# Editing a nanobody against a Chryseobacterium F5/8 type C domain

The site on this F5/8 type C domain from Chryseobacterium posed a mixed chemical problem. Two strand segments and a loop placed hydrophobic side chains beside acidic ones and polar backbone groups. A binder had to cover the greasy surface without leaving buried polar atoms unpaired.

Target: MDAQNHSQHMEPLRGTEDHTPISQETIASPIIKADRIFDFSTKVEITPQNPGDKIYYMTLDAGDVNKKKKFAVYKKPFTISKTTQVQAYTERKREKSSVVTANFNRRPNYWEVTTLSKVNPQYIATGKFALIDGIRGDIDWKKGDWQGYLGQNFETVIDFQSPLQITQITSTYLQDNKSLILMPKKVEYYASMNAKDYFLLDTIENDIDPKDEKVQTKDFTTEVLPTEARYLKVKAYYVGKLPGWHQKTGGETYIFVDEISVK

Starting nanobody: QLQLVESGGGLVQAGGSLRLSCTASGSYNQMGWFRQGPGKEREFVAYIILTSGYIYYADSVKGRFTISRDNAKNTLYLQMNSLKSEDTAVYYCAAVGRDDSKRNTVWGKGTRVTVSS

Every structure and effect reported here was computed from a model of the interface rather than measured. Numbering runs sequentially along each chain, not by an antibody scheme, and every residue numbered above 117 belongs to the target.

At the start, the binder's CDR2 loop covered target Phe199, Leu200 and Leu201. CDR1, CDR3 and nearby framework residues gathered around the target stretch from Glu223 to Pro226.

## Tyr56→Gly

Following Tyr56→Gly, the complex was predicted to be about equally stable. Removing this CDR2 ring ended its packing against target Phe199. The binder shifted, Ser52 left target Leu200, and Tyr47 traded contacts with Leu225 and Thr227 for a hydrogen bond to the Leu200 backbone, which may have compensated. The edit was not kept.

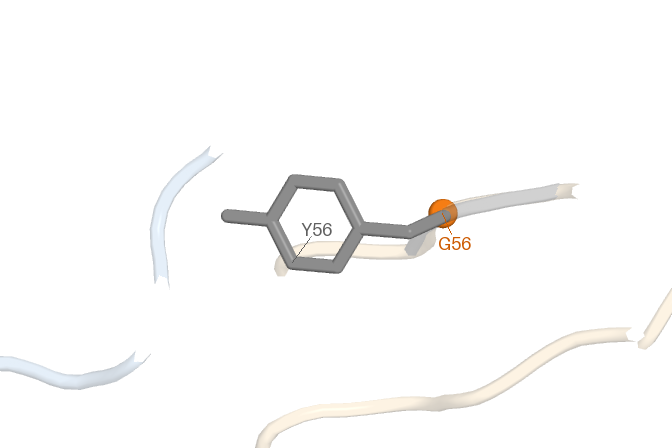
Tyr56→Gly is shown with the old binder laid onto the new pose, the old side chain gray and the new residue orange; target residues, blue in close-ups, are too distant to appear here. Each close-up shows one of several predicted models, with close polar atoms joined by dashes; a bond that most other predictions lack is treated as absent in the text.

## Ile49→Leu

Taken on its own, Ile49→Leu appeared to favor binding in the model. This CDR2 residue had touched only target Leu201, whereas leucine, which branches farther from the backbone, reached Leu200 too. In the shifted pose, binder Tyr47 and Tyr54 both hydrogen-bonded to the Leu200 backbone.

These gains apparently outweighed losing the Tyr47 bond to target Thr227, the Ser52 contact with Leu200 and the Arg103 salt bridge to Asp202. The variant became the current lead.

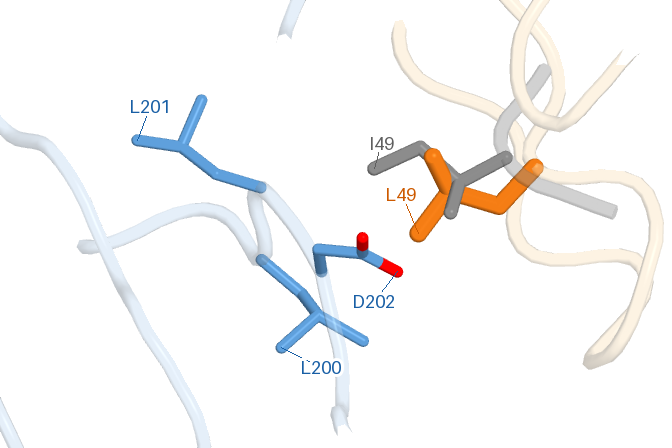
Ile49→Leu is shown beside target Leu200, Leu201 and Asp202, with the old binder laid onto the new pose.

## Asn29→Lys and Gln30→Arg

Against the target, the form with Asn29→Lys and Gln30→Arg was predicted to perform far worse than the current lead. In CDR1, Asn29 had made no steady contact, while Gln30 had rested against target Val224 and Leu225 and bonded to the latter's backbone. Arginine may have fitted poorly there, but the variant could not be placed reliably. Both edits were dropped.

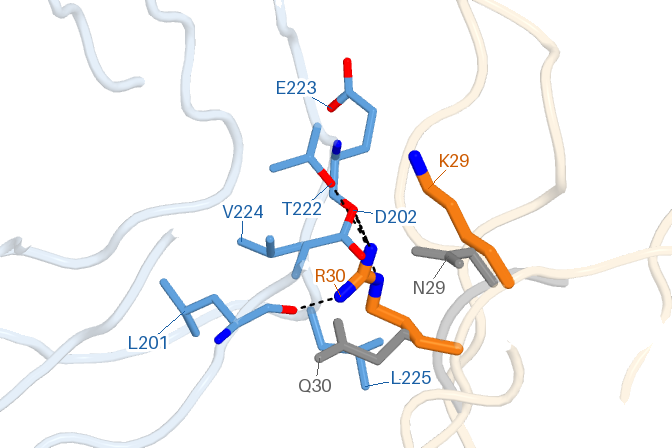
Gln30→Arg and Asn29→Lys are shown with target Leu201, Asp202 and Thr222 through Leu225.

## Asn29→Gln, Gln30→Leu and Tyr47→Ile

Once Asn29→Gln, Gln30→Leu and Tyr47→Ile were introduced, the predicted interaction weakened sharply. Binder Gln30 and Tyr47 had bonded to the target backbone at Leu225 and Leu200, respectively, and hydrocarbon side chains cannot form such bonds. Without a dependable pose, that explanation remained an inference. The current lead stood.

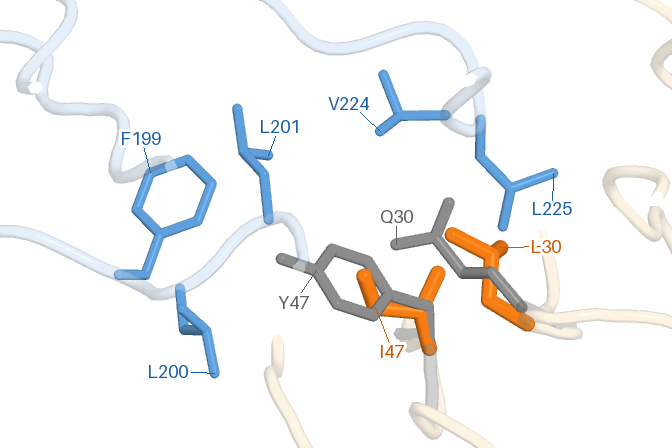
Tyr47→Ile and Gln30→Leu are overlaid on the earlier pose, near target Phe199 through Leu201, Val224 and Leu225.

## Tyr47→Asp, Tyr56→Gly and Arg103→Asn

With Tyr47→Asp, Tyr56→Gly and Arg103→Asn in place, predicted binding fell steeply, and the variant was discarded. The tyrosines had contacted target Phe199, Leu200 and Leu225, while Arg103 in CDR3 had leaned on Glu223. No trustworthy pose emerged. A carboxylate beside the target's leucines was a plausible liability, though the edits were not separated.

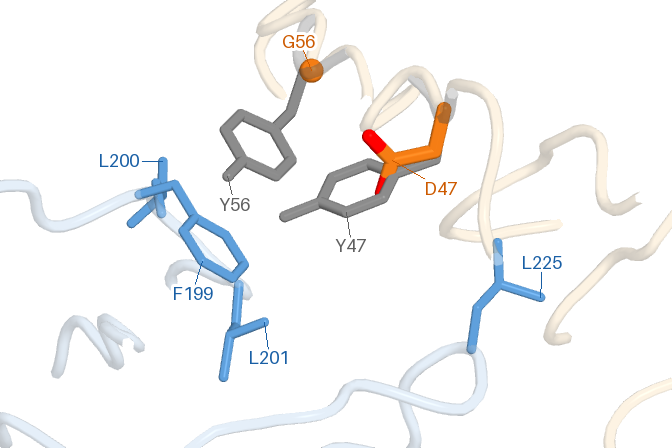
Tyr47→Asp and Tyr56→Gly are overlaid on the earlier pose, near target Phe199 through Leu201 and Leu225.

## Met31→Tyr and Tyr54→Asp

Following Met31→Tyr and Tyr54→Asp, the modelled complex was far less stable. Binder position 31 only grazed target Leu225 with either residue. Tyr54 had covered Phe199 and Leu200 and bonded to the Leu200 backbone, whereas the short, charged aspartate merely brushed Leu200. The pose moved and binder Tyr47 reached Phe199, apparently too little compensation. Neither edit was kept.

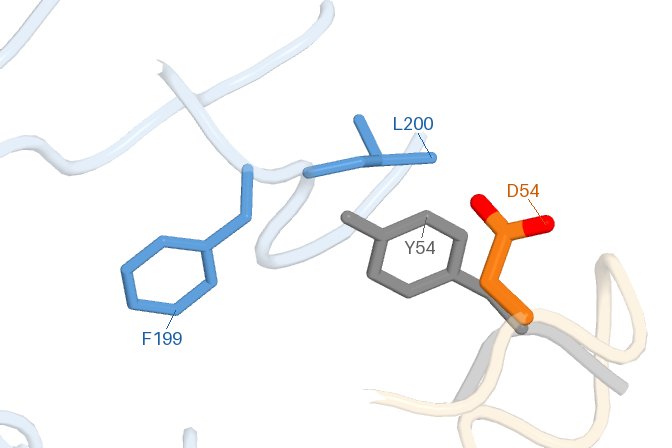
Tyr54→Asp is shown beside target Phe199 and Leu200.

## Tyr54→His

By itself, Tyr54→His appeared to disfavor predicted binding strongly and was rejected. The new contacts could not be assigned with confidence. Histidine is aromatic but smaller and more polar, so it probably failed to reproduce tyrosine's packing on target Phe199 and Leu200 together with the backbone bond. This edit isolated position 54 as sensitive.

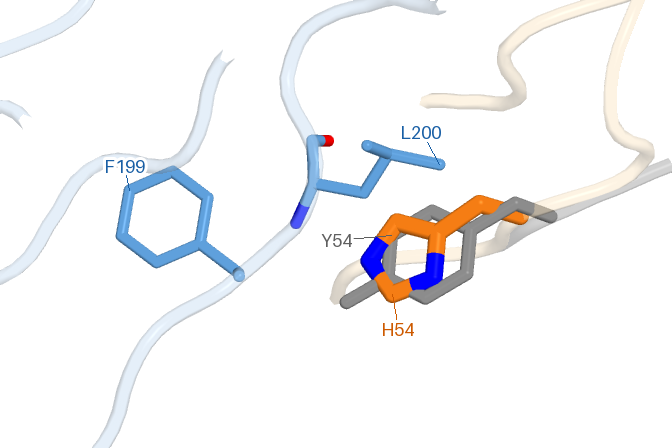
Tyr54→His is overlaid on the earlier pose, beside target Phe199 and Leu200.

## Asn29→Asp, Leu49→Arg and Tyr54→Asp

The form carrying Asn29→Asp, Leu49→Arg and Tyr54→Asp was computed to perform far worse against the target than the current lead. Binder Leu49 and Tyr54 had together covered target Phe199 through Leu201, where burying two charges would probably be costly. The variant had no well-defined placement and was set aside.

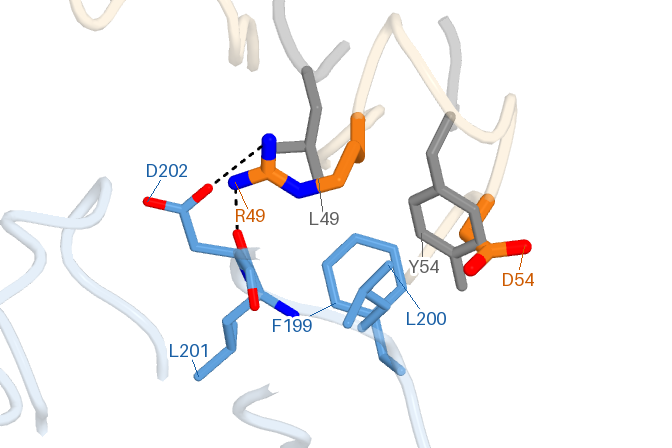
Leu49→Arg and Tyr54→Asp are shown with target Phe199 through Asp202.

## Tyr47→Leu, Tyr56→Ala and Thr105→Arg

Once Tyr47→Leu, Tyr56→Ala and Thr105→Arg were made, the modelled interaction weakened greatly. In CDR3, Thr105 had touched target Pro226. Arginine instead formed a salt bridge with Glu223, bonded to the backbones of Thr167 and Val224, and lay against Leu225.

CDR2, however, lost the bonds from positions 47 and 54 to target Leu200, the packing of Leu49 and Tyr54 on that residue, and the position 56 contact with Phe199. The shifted pose brought new contacts for binder Leu49, Thr51 and Arg103, but the gains seemingly could not replace the original arrangement. The edits were dropped.

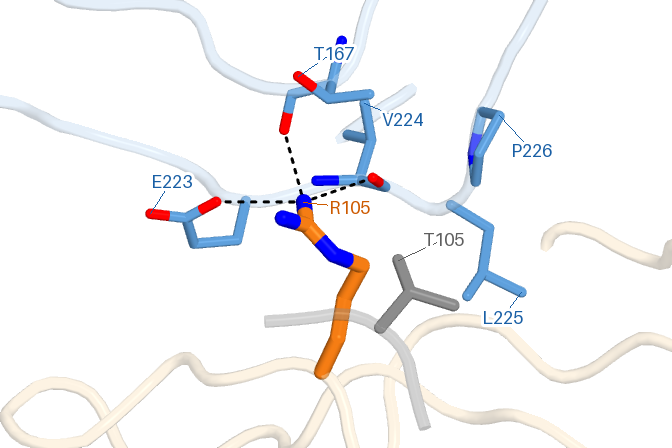
Thr105→Arg is shown with target Thr167 and Glu223 through Pro226.

## Ile55→Thr and Val96→Ile

With Ile55→Thr and Val96→Ile in place, predicted binding rose. Binder position 55 made no steady contact in either form, and position 96 in CDR3 sat against target Glu223, Val224 and Leu225 before and after, although the pose shifted. Isoleucine's extra carbon may have filled that space better, but the contacts did not settle the cause. Both edits entered the current lead.

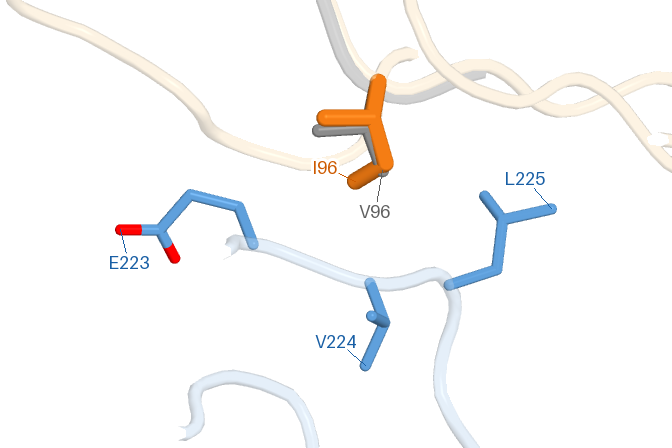
Val96→Ile is shown against target Glu223, Val224 and Leu225.

## Leu49→Ile, Tyr54→Lys and Arg103→Asp

Following Leu49→Ile, Tyr54→Lys and Arg103→Asp, the complex was predicted to be far less stable. The edits reversed the earlier gain at position 49, removed the ring covering target Phe199 and Leu200, and put an acid where arginine had met Glu223. Any of these could have contributed, and the pose was too uncertain to distinguish them. None was retained.

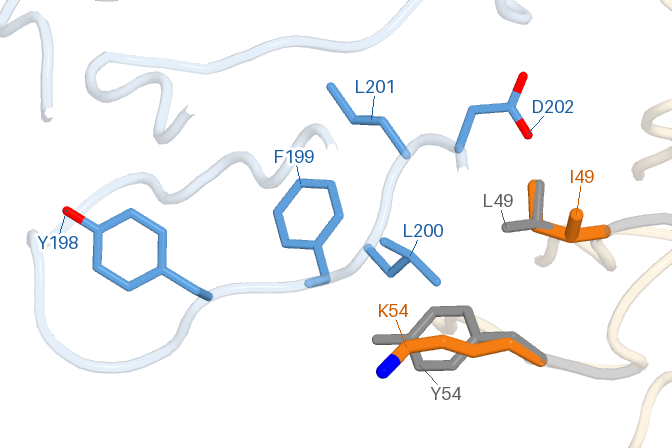
Leu49→Ile and Tyr54→Lys are overlaid on the earlier pose, near target Tyr198 through Asp202.

## Tyr28→Thr, Asn29→Lys and Thr51→Ser

Taken together, Tyr28→Thr, Asn29→Lys and Thr51→Ser appeared to favor binding in the model, and all were carried forward. Binder positions 28 and 51 had no steady contact before or after. Unlike asparagine, the long, cationic Lys29 formed a salt bridge with target Asp202 and hydrogen bonds to Thr222 and the Glu223 backbone.

Lysine was therefore the likeliest contributor, although it was never tested alone. Its presence here also suggested that Gln30→Arg had been the liability in their earlier pairing.

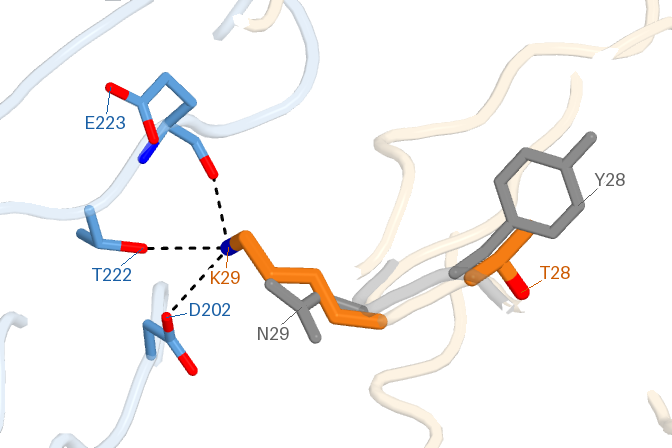
Asn29→Lys and Tyr28→Thr are shown with target Asp202, Thr222 and Glu223.

## Leu49→Tyr, Tyr54→Asn and Tyr56→Ile

Against the target, the Leu49→Tyr, Tyr54→Asn and Tyr56→Ile form was predicted to fare far worse than the current lead. The original residues had jointly covered target Phe199 through Leu201. Added bulk at 49 and the loss of two rings may have spoiled that fit, though no reliable pose was available to check. The variant was abandoned.

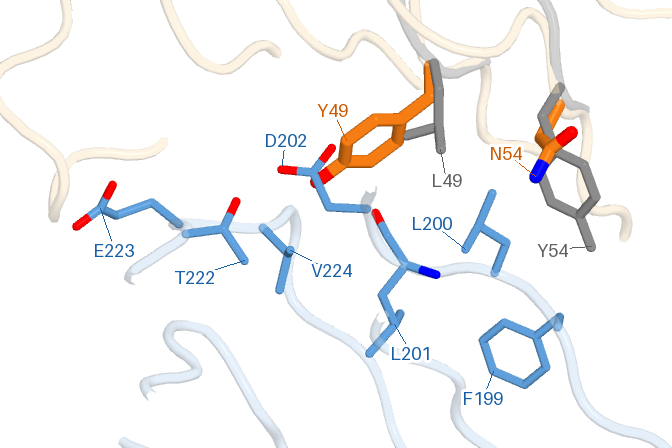
Leu49→Tyr and Tyr54→Asn are overlaid on the earlier pose, near target Phe199 through Asp202 and Thr222 through Val224.

## Met31→Trp and Tyr47→Val

Once Met31→Trp and Tyr47→Val were introduced, the computed interaction weakened severely. Tryptophan, like methionine, hardly reached target Leu225. Valine touched Phe199 but lacked tyrosine's bond to the Leu200 backbone, and binder Tyr54 lost its own bond there as the pose moved. That double loss was a plausible cause, although tryptophan's bulk could also have mattered. The current lead was unchanged.

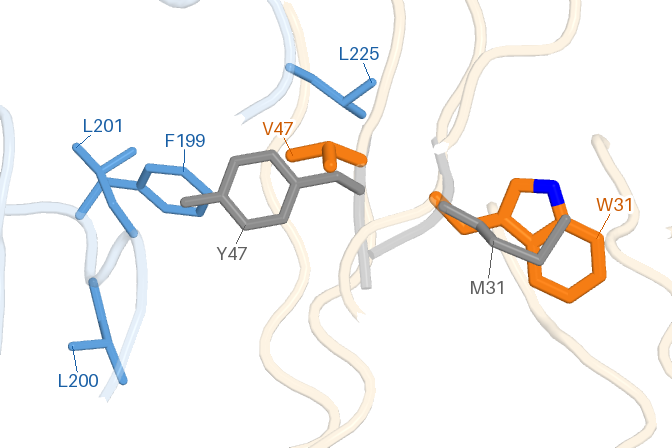
Tyr47→Val and Met31→Trp are shown with target Phe199 through Leu201 and Leu225.

## Ile96→His

With Ile96→His in place, predicted binding fell. Histidine kept the contacts with target Glu223, Val224 and Leu225 and added a hydrogen bond to the Val224 backbone. The cost of burying a polar ring, or its flatter shape, may have outweighed that bond. Isoleucine stayed.

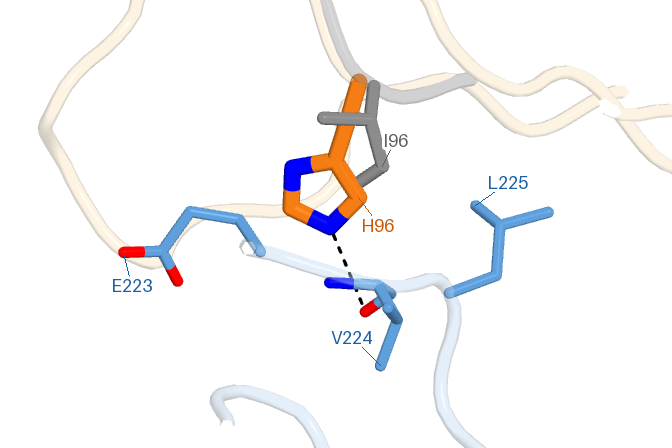
Ile96→His is shown against target Glu223, Val224 and Leu225.

## Arg103→Lys

Following Arg103→Lys, the modelled complex was about as stable as before. Both side chains lay against target Glu223, suggesting that either long, positive residue suited this acidic neighbor. The current lead kept arginine.

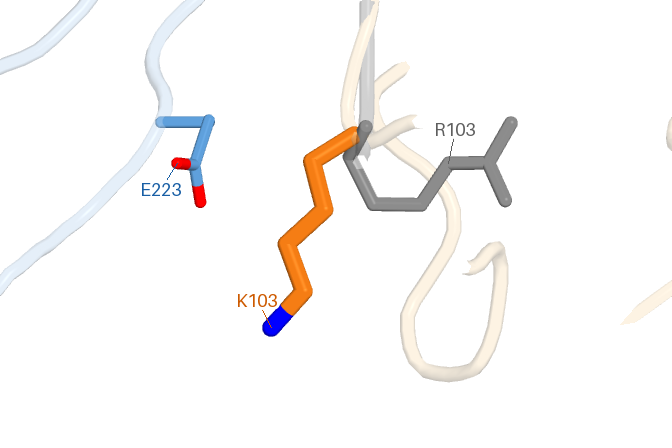
Arg103→Lys is shown beside target Glu223.

## The resulting design and the target's preferences

The best design combined Tyr28→Thr, Asn29→Lys, Ile49→Leu, Thr51→Ser, Ile55→Thr and Val96→Ile. It was predicted to bind far better than the start, with a confidently modelled interface.

Final nanobody: QLQLVESGGGLVQAGGSLRLSCTASGSTKQMGWFRQGPGKEREFVAYILLSSGYTYYADSVKGRFTISRDNAKNTLYLQMNSLKSEDTAVYYCAAIGRDDSKRNTVWGKGTRVTVSS

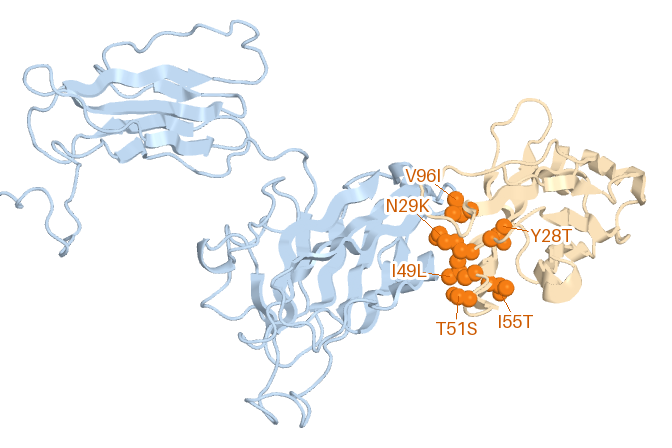
The whole final complex is shown with the target pale blue, the binder pale orange and side chains that differ from the start as orange spheres.

Over target Phe199 through Leu201, the predictions favored leucine at binder position 49 and tyrosines at 47 and 54, both bonded to the Leu200 backbone. The evidence for Tyr54 was more direct, since Tyr47 was only replaced alongside other edits. Tyr56 covered Phe199 but was dispensable in the starting design.

Along target Glu223 through Pro226, the favored designs had Gln30 bonded to the Leu225 backbone and an aliphatic residue, isoleucine in the best case, at 96. Binder Phe34, Thr105 and Trp107 supplied further packing. Near the target's acids, the predictions favored Lys29 facing Asp202 and accepted arginine or lysine at 103 beside Glu223.

The predictions disfavored variants that put charge over the hydrophobic strand, replaced Tyr47, Tyr54 or Gln30, or placed histidine at 96. New polar contacts accompanied a predicted gain only when the hydrophobic side chains and backbone bonds at the center of the interface were preserved.